# Reshaping a nanobody against a nuclear transport factor 2 family protein

The target, a nuclear transport factor 2 family protein from Alphaproteobacteria: MSTQDPVDVVRAILATPTDLDTVSRLVAEDATYVSLNYDNPDLKKLMPWCGTGHGAKSIVDTFVKVGRFWKVQAFEMLDVFGSGENVAVFSRFTYTSTKVGRTVTTPFAILAKVTNGKLAYMQFMEDTFATAMSFRTKGVWHFESDPDGGEVTVGTEDA

The starting nanobody: QVQLVESGGGLVQAGGTLKLSCAASGSDNEFELMAWYRQAPGKQRELVASIFDSGFTFYADSVKGRFTISKDNAENTLYLRMNSLKPEDTAVYYCKAIESLGFGGSEYWGQGTQVTVSS

Backbone model:
Amino acid sequence: MSTQDPVDVVRAILATPTDLDTVSRLVAEDATYVSLNYDNPDLKKLMPWCGTGHGAKSIVDTFVKVGRFWKVQAFEMLDVFGSGENVAVFSRFTYTSTKVGRTVTTPFAILAKVTNGKLAYMQFMEDTFATAMSFRTKGVWHFESDPDGGEVTVGTEDA
Amino acid sequence: QVQLVESGGGLVQAGGTLKLSCAASGSDNEFELMAWYRQAPGKQRELVASIFDSGFTFYADSVKGRFTISKDNAENTLYLRMNSLKPEDTAVYYCKAIESLGFGGSEYWGQGTQVTVSS
């Protein structure tokens, strides 16, 4: 029975997240992986890896797709700590869109749960507004978010 | 160009010891993961042991307690000390390295070194 530190397990998965041999050793067979949101159909149109998956292959497939959509300029593990089975990551990445060429830097956060030396749960969260903007070339969103009635627009008509 | 060159293989009696080396050249980058794989004739290549840049290690169940993976960062060399060798350890042993330059980053393989364990 492995008693490996949960923080070490999460760090190892994130060090080589596309290496199935390594990830499979560290991830429980029925582990839950949540990429960004549990279920968000509009986000999934932009980021096909969005949603809930299971097992090591779901993690590997997610990061393989991420590497197709972005060139990773930086992936910085800043604050990583654990309590019991829980691991928290508060960190930062910088991606450049492979299609559009726009660069974005955003914080990311992870909640993970590790039992008996294997990942049982992990959710990867980021500022998806920021990463989605790295894919935009044109268009305008209109928002009525201001309770005082102000109009808010984001983007350009002719981008 | 990154190159990985294995050495240290050979013929050894059951119960014997070998130490494999893998010298990495042609890269200014550190590797996030280095690993040893092996392939016996007619079988699929299998992971034997791996070591992360952090020093974190993994071993296949079949080699736990007998094999030790290590690396020398100053010499950019990966090692595998193999004790208590068995005939079923007979295989070509390959070195693998993965760079830290992103999720679509490069993985590199050596040409392999033969280990033959006679009964």
């Amino acid at each position: 029975m492995s008693t490996q530190d949960p923080v070490d397990v999460v760090r190892a998965i994130l060090a080589t997240p596309t290496d199935l041999d390594t990830v499979s050793r560290l991830v429980a067979e029925d582990a839950t992986y949540v990429s960004l949101n549990y279920d968000n159909p509009d986000l999934k149109k932009l980021m096909p890896w969005c949603g809930t998956g299971h097992g090591a292959k779901s993690i590997v497939d997610t990061f393989v797709k991420v590497g197709r959509f972005w060139k990773v300029q930086a992936f910085e593990m800043l604050d990583v700590f654990g309590s019991g089975e829980n691991v928290a990551v508060f960190s930062r990445f910088t991606y450049t869109s492979t299609k559009v060429g726009r660069t974005v830097t955003t914080p990311f956060a992870i909640l993970a749960k590790v039992t008996n030396g294997k990942l049982a749960y992990m959710q990867f969260m980021e500022d998806t507004f920021a990463t989605a903007m790295s894919f935009r070339t044109k268009g305008v969103w209109h928002f009525e978010s201001d309770p005082d009635g102000g109009e808010v627009t984001v983007g350009t008509e002719d981008a | 160009q990154v190159q990985l060159v294995e050495s240290g293989g050979g013929l050894v009696q059951a119960g014997g010891t070998l130490k494999l080396s893998c010298a990495a050249s042609g890269s200014d980058n550190e590797f996030e993961l280095m690993a040893w794989y092996r392939q016996a004739p007619g079988k699929q290549r299998e992971l034997v042991a791996s070591i992360f840049d952090s020093g974190f290690t993994f071993y296949a169940d079949s080699v736990k307690g007998r094999f030790t993976i290590s690396k020398d960062n100053a010499e950019n060399t990966l090692y595998l000390r193999m004790n208590s060798l068995k005939p079923e350890d007979t295989a070509v042993y390959y070195c693998k390295a993965i760079e830290s330059l992103g999720f679509g980053g490069s993985e590199y393989w050596g040409q392999g070194t033969q280990v033959t364990v006679s009964s």

Numbering is sequential along each chain and follows no antibody scheme. The binder's CDR2 lies against target helices bearing Ala12, Thr22, Arg25 and Leu26. Its CDR3 meets the target loop from Thr16 to Asp19 and a hydrophobic patch around Phe63, Val72 and Phe75.

All structures and binding changes here are computed, not measured. Each mutant is made from the best binder so far, called the reference, and compared with it.

## 1. What do p.Phe103Ser and p.Glu107Ser do in CDR3?

They are predicted to destabilize the complex greatly. In the reference, binder Phe103 rests on the hydrophobic patch, while Glu107 sits near the like-charged target Asp19. Losing the ring probably outweighs any relief of repulsion, but the mutant cannot be placed reliably.

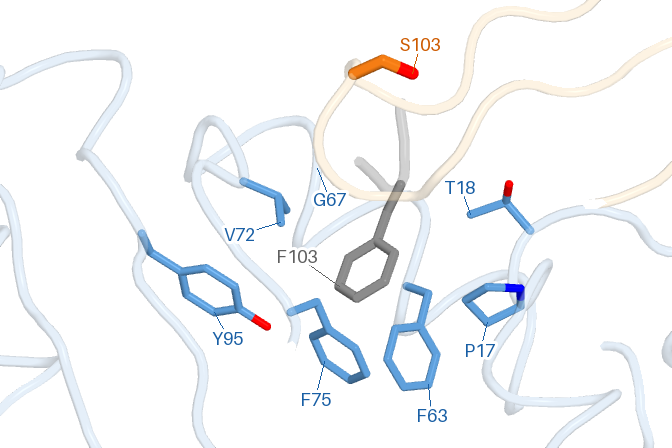
Mutation p.Phe103Ser overlaid on the reference pose, with the old side chain gray, the new one orange, and target residues including Phe63 and Val72 blue. Here and below, any dashes link polar atoms that lie close in one sampled model; only those that persist from model to model count as bonds in the text.

## 2. What follows from p.Leu33Pro with p.Phe103Tyr?

This pair is predicted to destabilize the complex. Binder Leu33, in CDR1, originally touches target Thr16. Proline restricts the backbone, and tyrosine brings a hydroxyl toward nonpolar surroundings. Either might hurt, though the mutant's pose is uncertain.

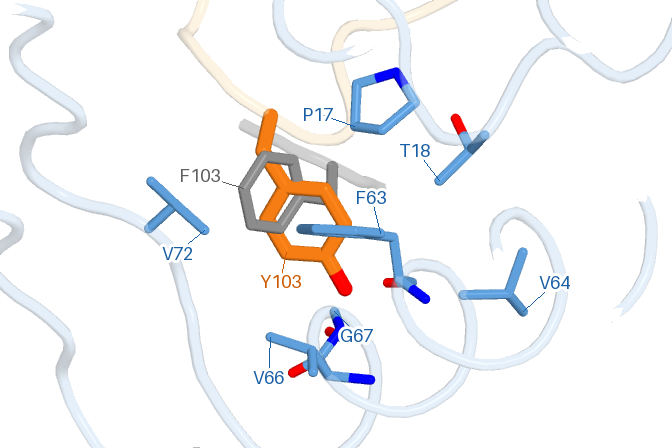
Mutation p.Phe103Tyr overlaid on the reference pose near target Pro17, Phe63 and Val66.

## 3. What if p.Phe56Arg accompanies p.Phe103Tyr?

A large destabilization is predicted. Binder Phe56, in CDR2, normally lies against target Gln4, Asp8, Ala12 and Leu26. A flexible, charged arginine may cover that surface poorly, but no dependable pose emerges, and the tyrosine may share the blame.

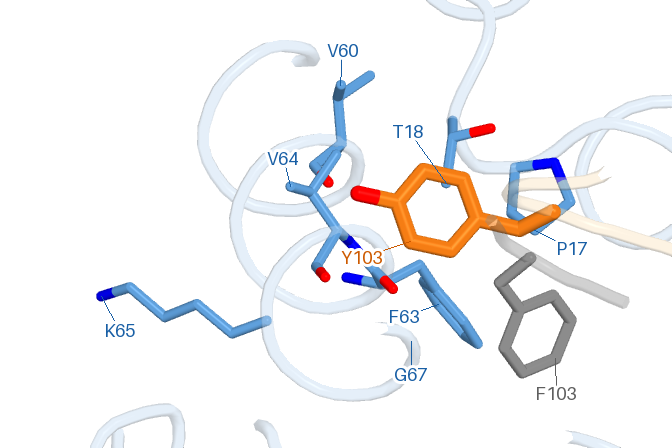
Mutation p.Phe103Tyr overlaid on the reference pose near target Thr18, Phe63 and Gly67.

## 4. How does p.Phe58Ile fare in CDR2?

It is predicted to stabilize the complex, and this mutant becomes the reference. Phenylalanine touches target Arg25 and Leu26, whereas isoleucine keeps only Leu26. Elsewhere, binder Glu32 gains contact with target Ala15. A smaller side chain may let the binder settle more comfortably against the helices.

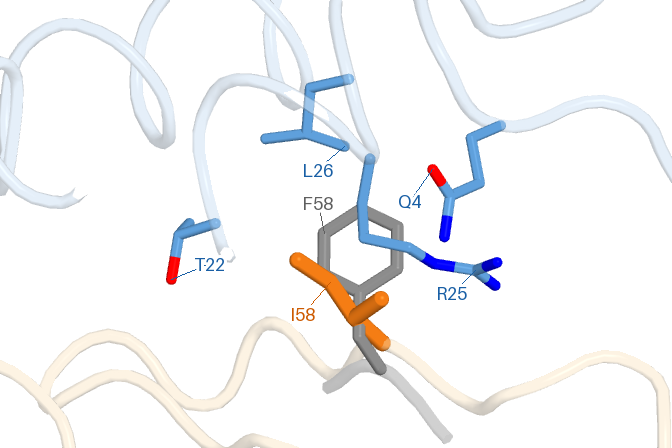
Mutation p.Phe58Ile beside target Thr22, Arg25 and Leu26.

## 5. What comes of p.Tyr59Gln, p.Ile98His and p.Phe103Val?

Together they are predicted to destabilize the complex severely. CDR2 position 59 only grazes target Arg25 either way, and CDR3 position 98 shifts from target Asp19 to Thr16. Binder Val103 retains target Phe63 and Val72 but loses Pro17, Val66 and Phe75, suggesting that it is too short.

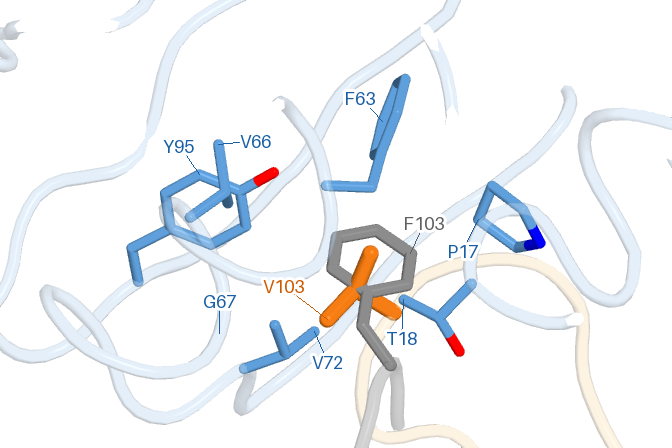
Mutation p.Phe103Val near target Phe63, Val66 and Val72.

## 6. What does a charge do in p.Ile58Asp?

Predicted stability is about unchanged, so Ile58 stays. The aspartate trades packing against target Leu26 for contact and a salt bridge with Arg25. This spot appears to accept either a hydrophobic or an acidic partner.

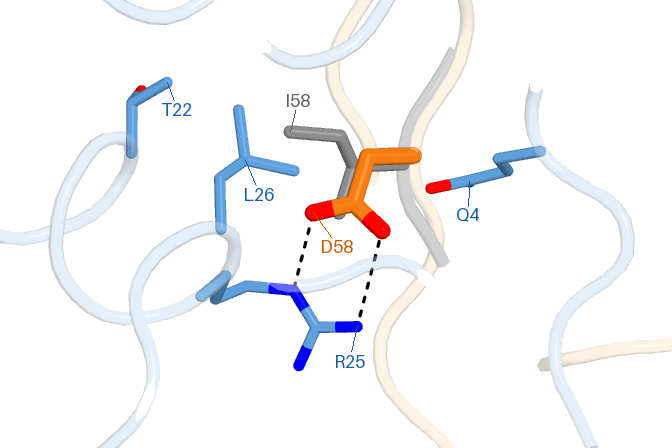
Mutation p.Ile58Asp beside target Arg25 and Leu26.

## 7. How do p.Phe56Trp and p.Phe103Ala combine?

The model predicts a strongly destabilized complex. Binder Trp56 keeps most of the old contacts but loses target Asp8, and binder Ile58 leaves target Leu26. Ala103 reaches only target Phe63 and Val66. Poorer coverage of the patch is a plausible cause, though neither mutation is isolated.

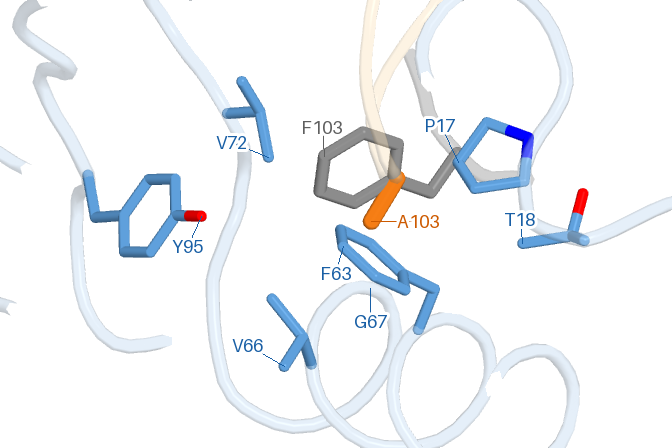
Mutation p.Phe103Ala near target Phe63, Val66 and Val72.

## 8. What about p.Glu32Asp, p.Ile98Asn and p.Phe103Met?

These are predicted to destabilize the complex. In CDR1, the shorter Asp32 loses target Thr16 and only brushes Ala15. Binder position 98 moves from target Asp19 to Thr16. Met103 covers much of the patch, exchanging target Pro17 for Tyr95, so the penalty may be spread across positions.

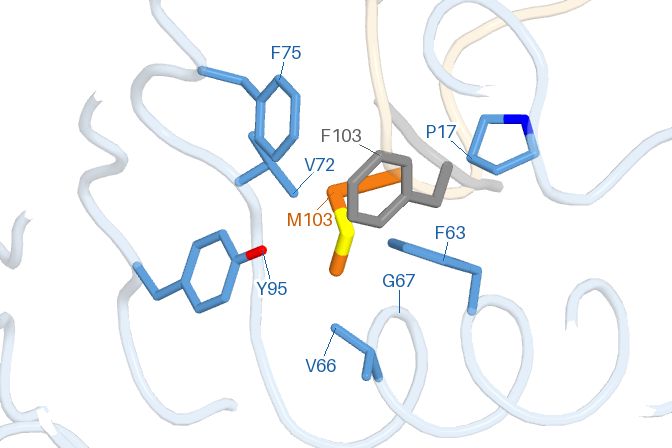
Mutation p.Phe103Met among target Phe63, Phe75 and Tyr95.

## 9. Where do p.Glu32Phe, p.Phe56Ser and p.Phe103Tyr lead?

They lead to a large predicted destabilization. The original residues touch target Ala15 and Thr16, the helices, and the hydrophobic patch, respectively. Disturbing all these areas may be too much, but without a trustworthy pose the new contacts are unknown.

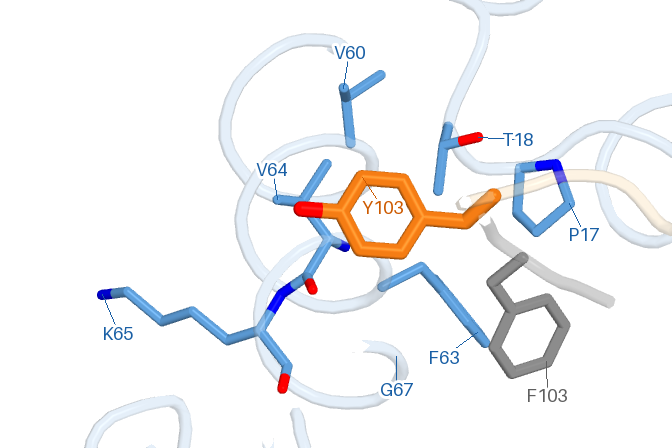
Mutation p.Phe103Tyr overlaid on the reference pose near target Pro17, Val60 and Phe63.

## 10. What happens with p.Leu33Tyr, p.Ile58Val and p.Phe103Leu?

This mutant is predicted to destabilize the complex sharply. Binder Tyr33 makes firmer contact with target Thr16, Val58 touches target Arg25 as well as Leu26, and Leu103 keeps the phenylalanine's partners. The contacts do not explain the loss.

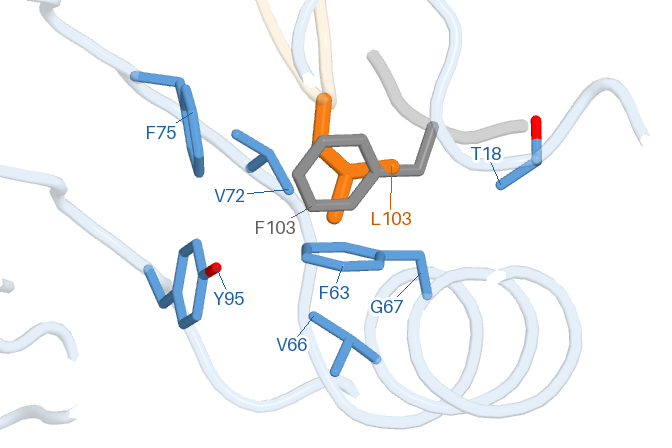
Mutation p.Phe103Leu among target Phe63, Val72 and Phe75.

## 11. What is the effect of p.Glu32Val and p.Tyr59Phe?

The complex is predicted to be about as stable, and the reference stands. Binder Val32 keeps target Ala15 but drops Thr16, while position 59 still only skims target Arg25. Neither the glutamate's charge nor the tyrosine's hydroxyl seems essential.

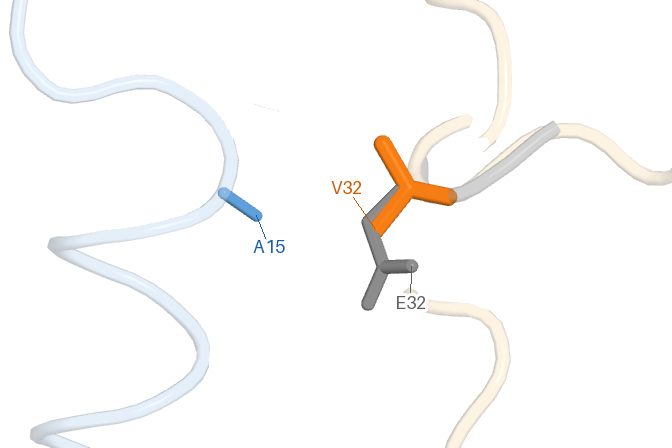
Mutation p.Glu32Val beside target Ala15, with the old binder overlaid on the new pose.

## 12. What does p.Phe52Trp do in CDR2?

It leaves predicted stability much the same and is not kept. Tryptophan retains target Ala12 and Thr22, swaps Ala15 for Leu26, and hydrogen-bonds to Thr16 and the Ala12 backbone. The new bonds may merely repay the cost of removing water from polar groups.

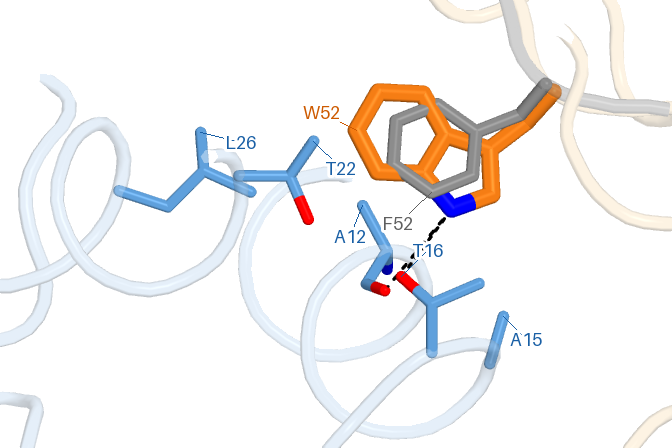
Mutation p.Phe52Trp beside target Ala12, Thr16 and Leu26.

## 13. How does p.Phe103Gly fare alone?

It is predicted to destabilize the complex. Glycine gives up the ring's packing and scarcely reaches target Pro17, so this single mutation points to the value of Phe103. Its neighbours may partly compensate: binder Leu101 gains target Ala15 and Met77, and Gly102 forms a backbone hydrogen bond with target Leu14.

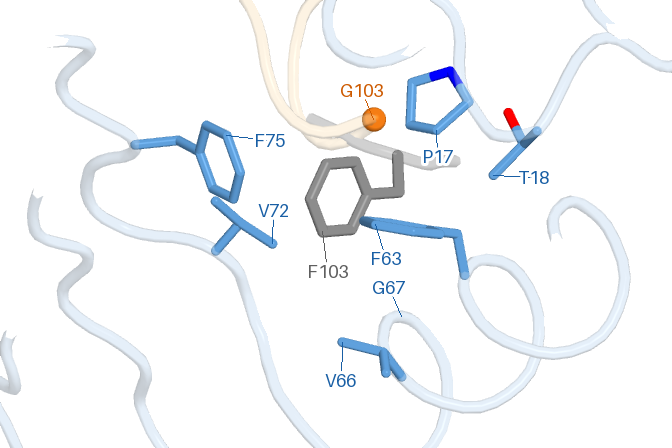
Mutation p.Phe103Gly near target Pro17, Phe63 and Phe75.

## 14. What follows from p.Ser100Ala, p.Gly102Trp and p.Gly104Ser?

These CDR3 mutations are predicted to stabilize the complex greatly, and all enter the reference. None of the old residues holds a steady target contact, nor does Ala100. Trp102, however, nestles among target Pro17, Phe63, Val72, Phe75, Phe93, Tyr95, Phe108 and Phe124, and hydrogen-bonds to the Leu14 backbone. Binder Ser104 touches target Val72 and hydrogen-bonds to its backbone.

Meanwhile, binder Phe103 cedes target Pro17 and Phe75. Adjacent rings probably fill this aromatic pocket more completely, although no mutation can take sole credit.

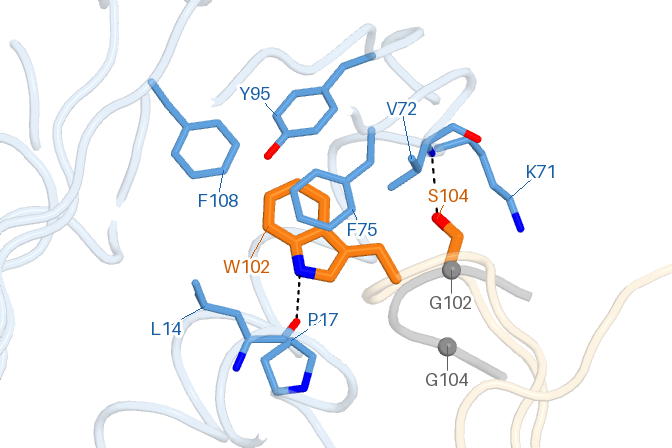
Mutations p.Gly102Trp and p.Gly104Ser among target Leu14, Val72, Phe75 and Phe108.

## 15. What comes of p.Trp102Phe with p.Ser104Asp?

The pair is predicted to stabilize the complex and is carried forward. Binder Phe102 keeps target Pro17, Phe63, Phe75 and Phe124 but loses the other contacts, including the Leu14 bond. Asp104 preserves the bond to target Val72 and adds a salt bridge with Lys71. Binder Phe103 gains target Trp70, though binder Glu32 leaves target Ala15 and Glu107 again nears target Asp19. The new charge pair, an easier fit for the smaller ring, or both could explain the gain.

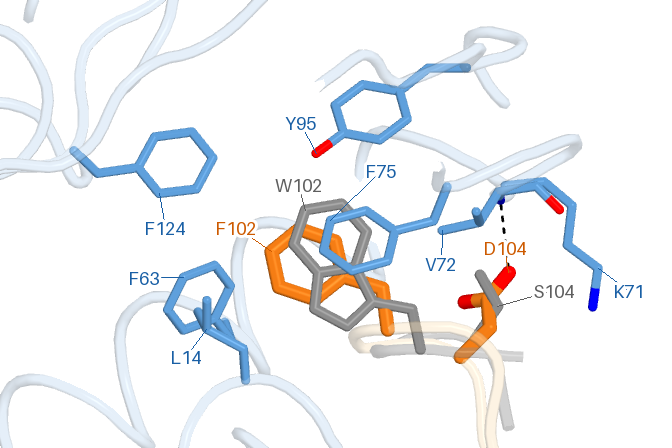
Mutations p.Trp102Phe and p.Ser104Asp among target Phe63, Lys71, Val72 and Phe124.

## 16. What do p.Ser50Leu, p.Ile98Val and p.Phe103Trp do?

They are predicted to destabilize the complex heavily. CDR2 position 50 still hardly meets target Thr22, and binder Val98 loses target Thr16 and Asp19. Trp103 gains target Pro17 but loses Gly67, Trp70 and Val72. In the binder framework, Tyr37 switches its hydrogen bond from target Asp21 to Asp19, and Leu47 leaves target Arg25, suggesting that the whole binder shifts.

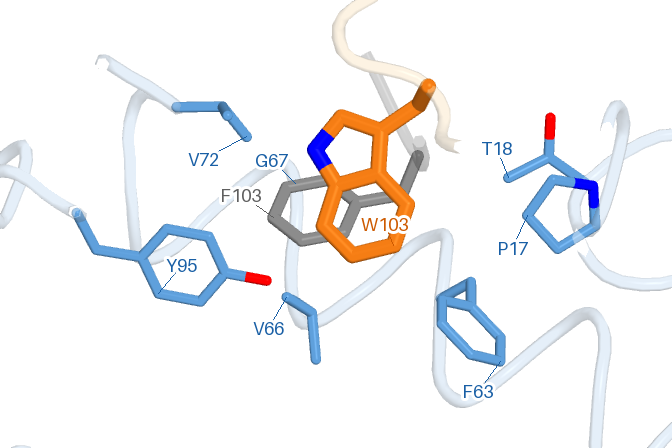
Mutation p.Phe103Trp near target Pro17, Phe63 and Tyr95.

## What the target wants

The best design is mutant 15, predicted to form a far more stable complex than the start. It carries p.Phe58Ile, p.Ser100Ala, p.Gly102Phe and p.Gly104Asp.

Its sequence: QVQLVESGGGLVQAGGTLKLSCAASGSDNEFELMAWYRQAPGKQRELVASIFDSGFTIYADSVKGRFTISKDNAENTLYLRMNSLKPEDTAVYYCKAIEALFFDGSEYWGQGTQVTVSS

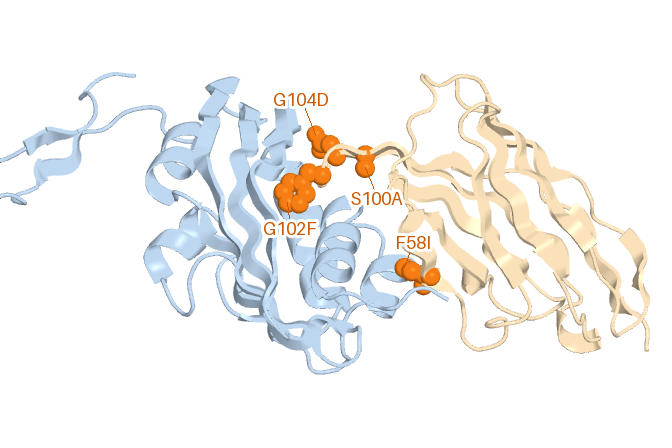
The final complex, with the target pale blue, the binder pale orange, and side chains that differ from the start as orange spheres.

The predictions favor phenylalanines at binder positions 102 and 103 to share the hydrophobic pocket, followed by an aspartate at 104 that engages target Lys71 and the Val72 backbone. Along the helices they favor keeping binder Phe56, an aromatic ring at 52, and isoleucine or aspartate over phenylalanine at 58. Between these areas, the preferred model retains binder Tyr37 bonded to target Asp21, Lys96 paired with target Asp19, and Ile98 against the target loop.

Above all, the predictions discourage replacing Phe103: every mutant that does so fares worse, although only glycine is tested alone. They also show no clear reward for enlarging binder position 52, despite the added hydrogen bonds.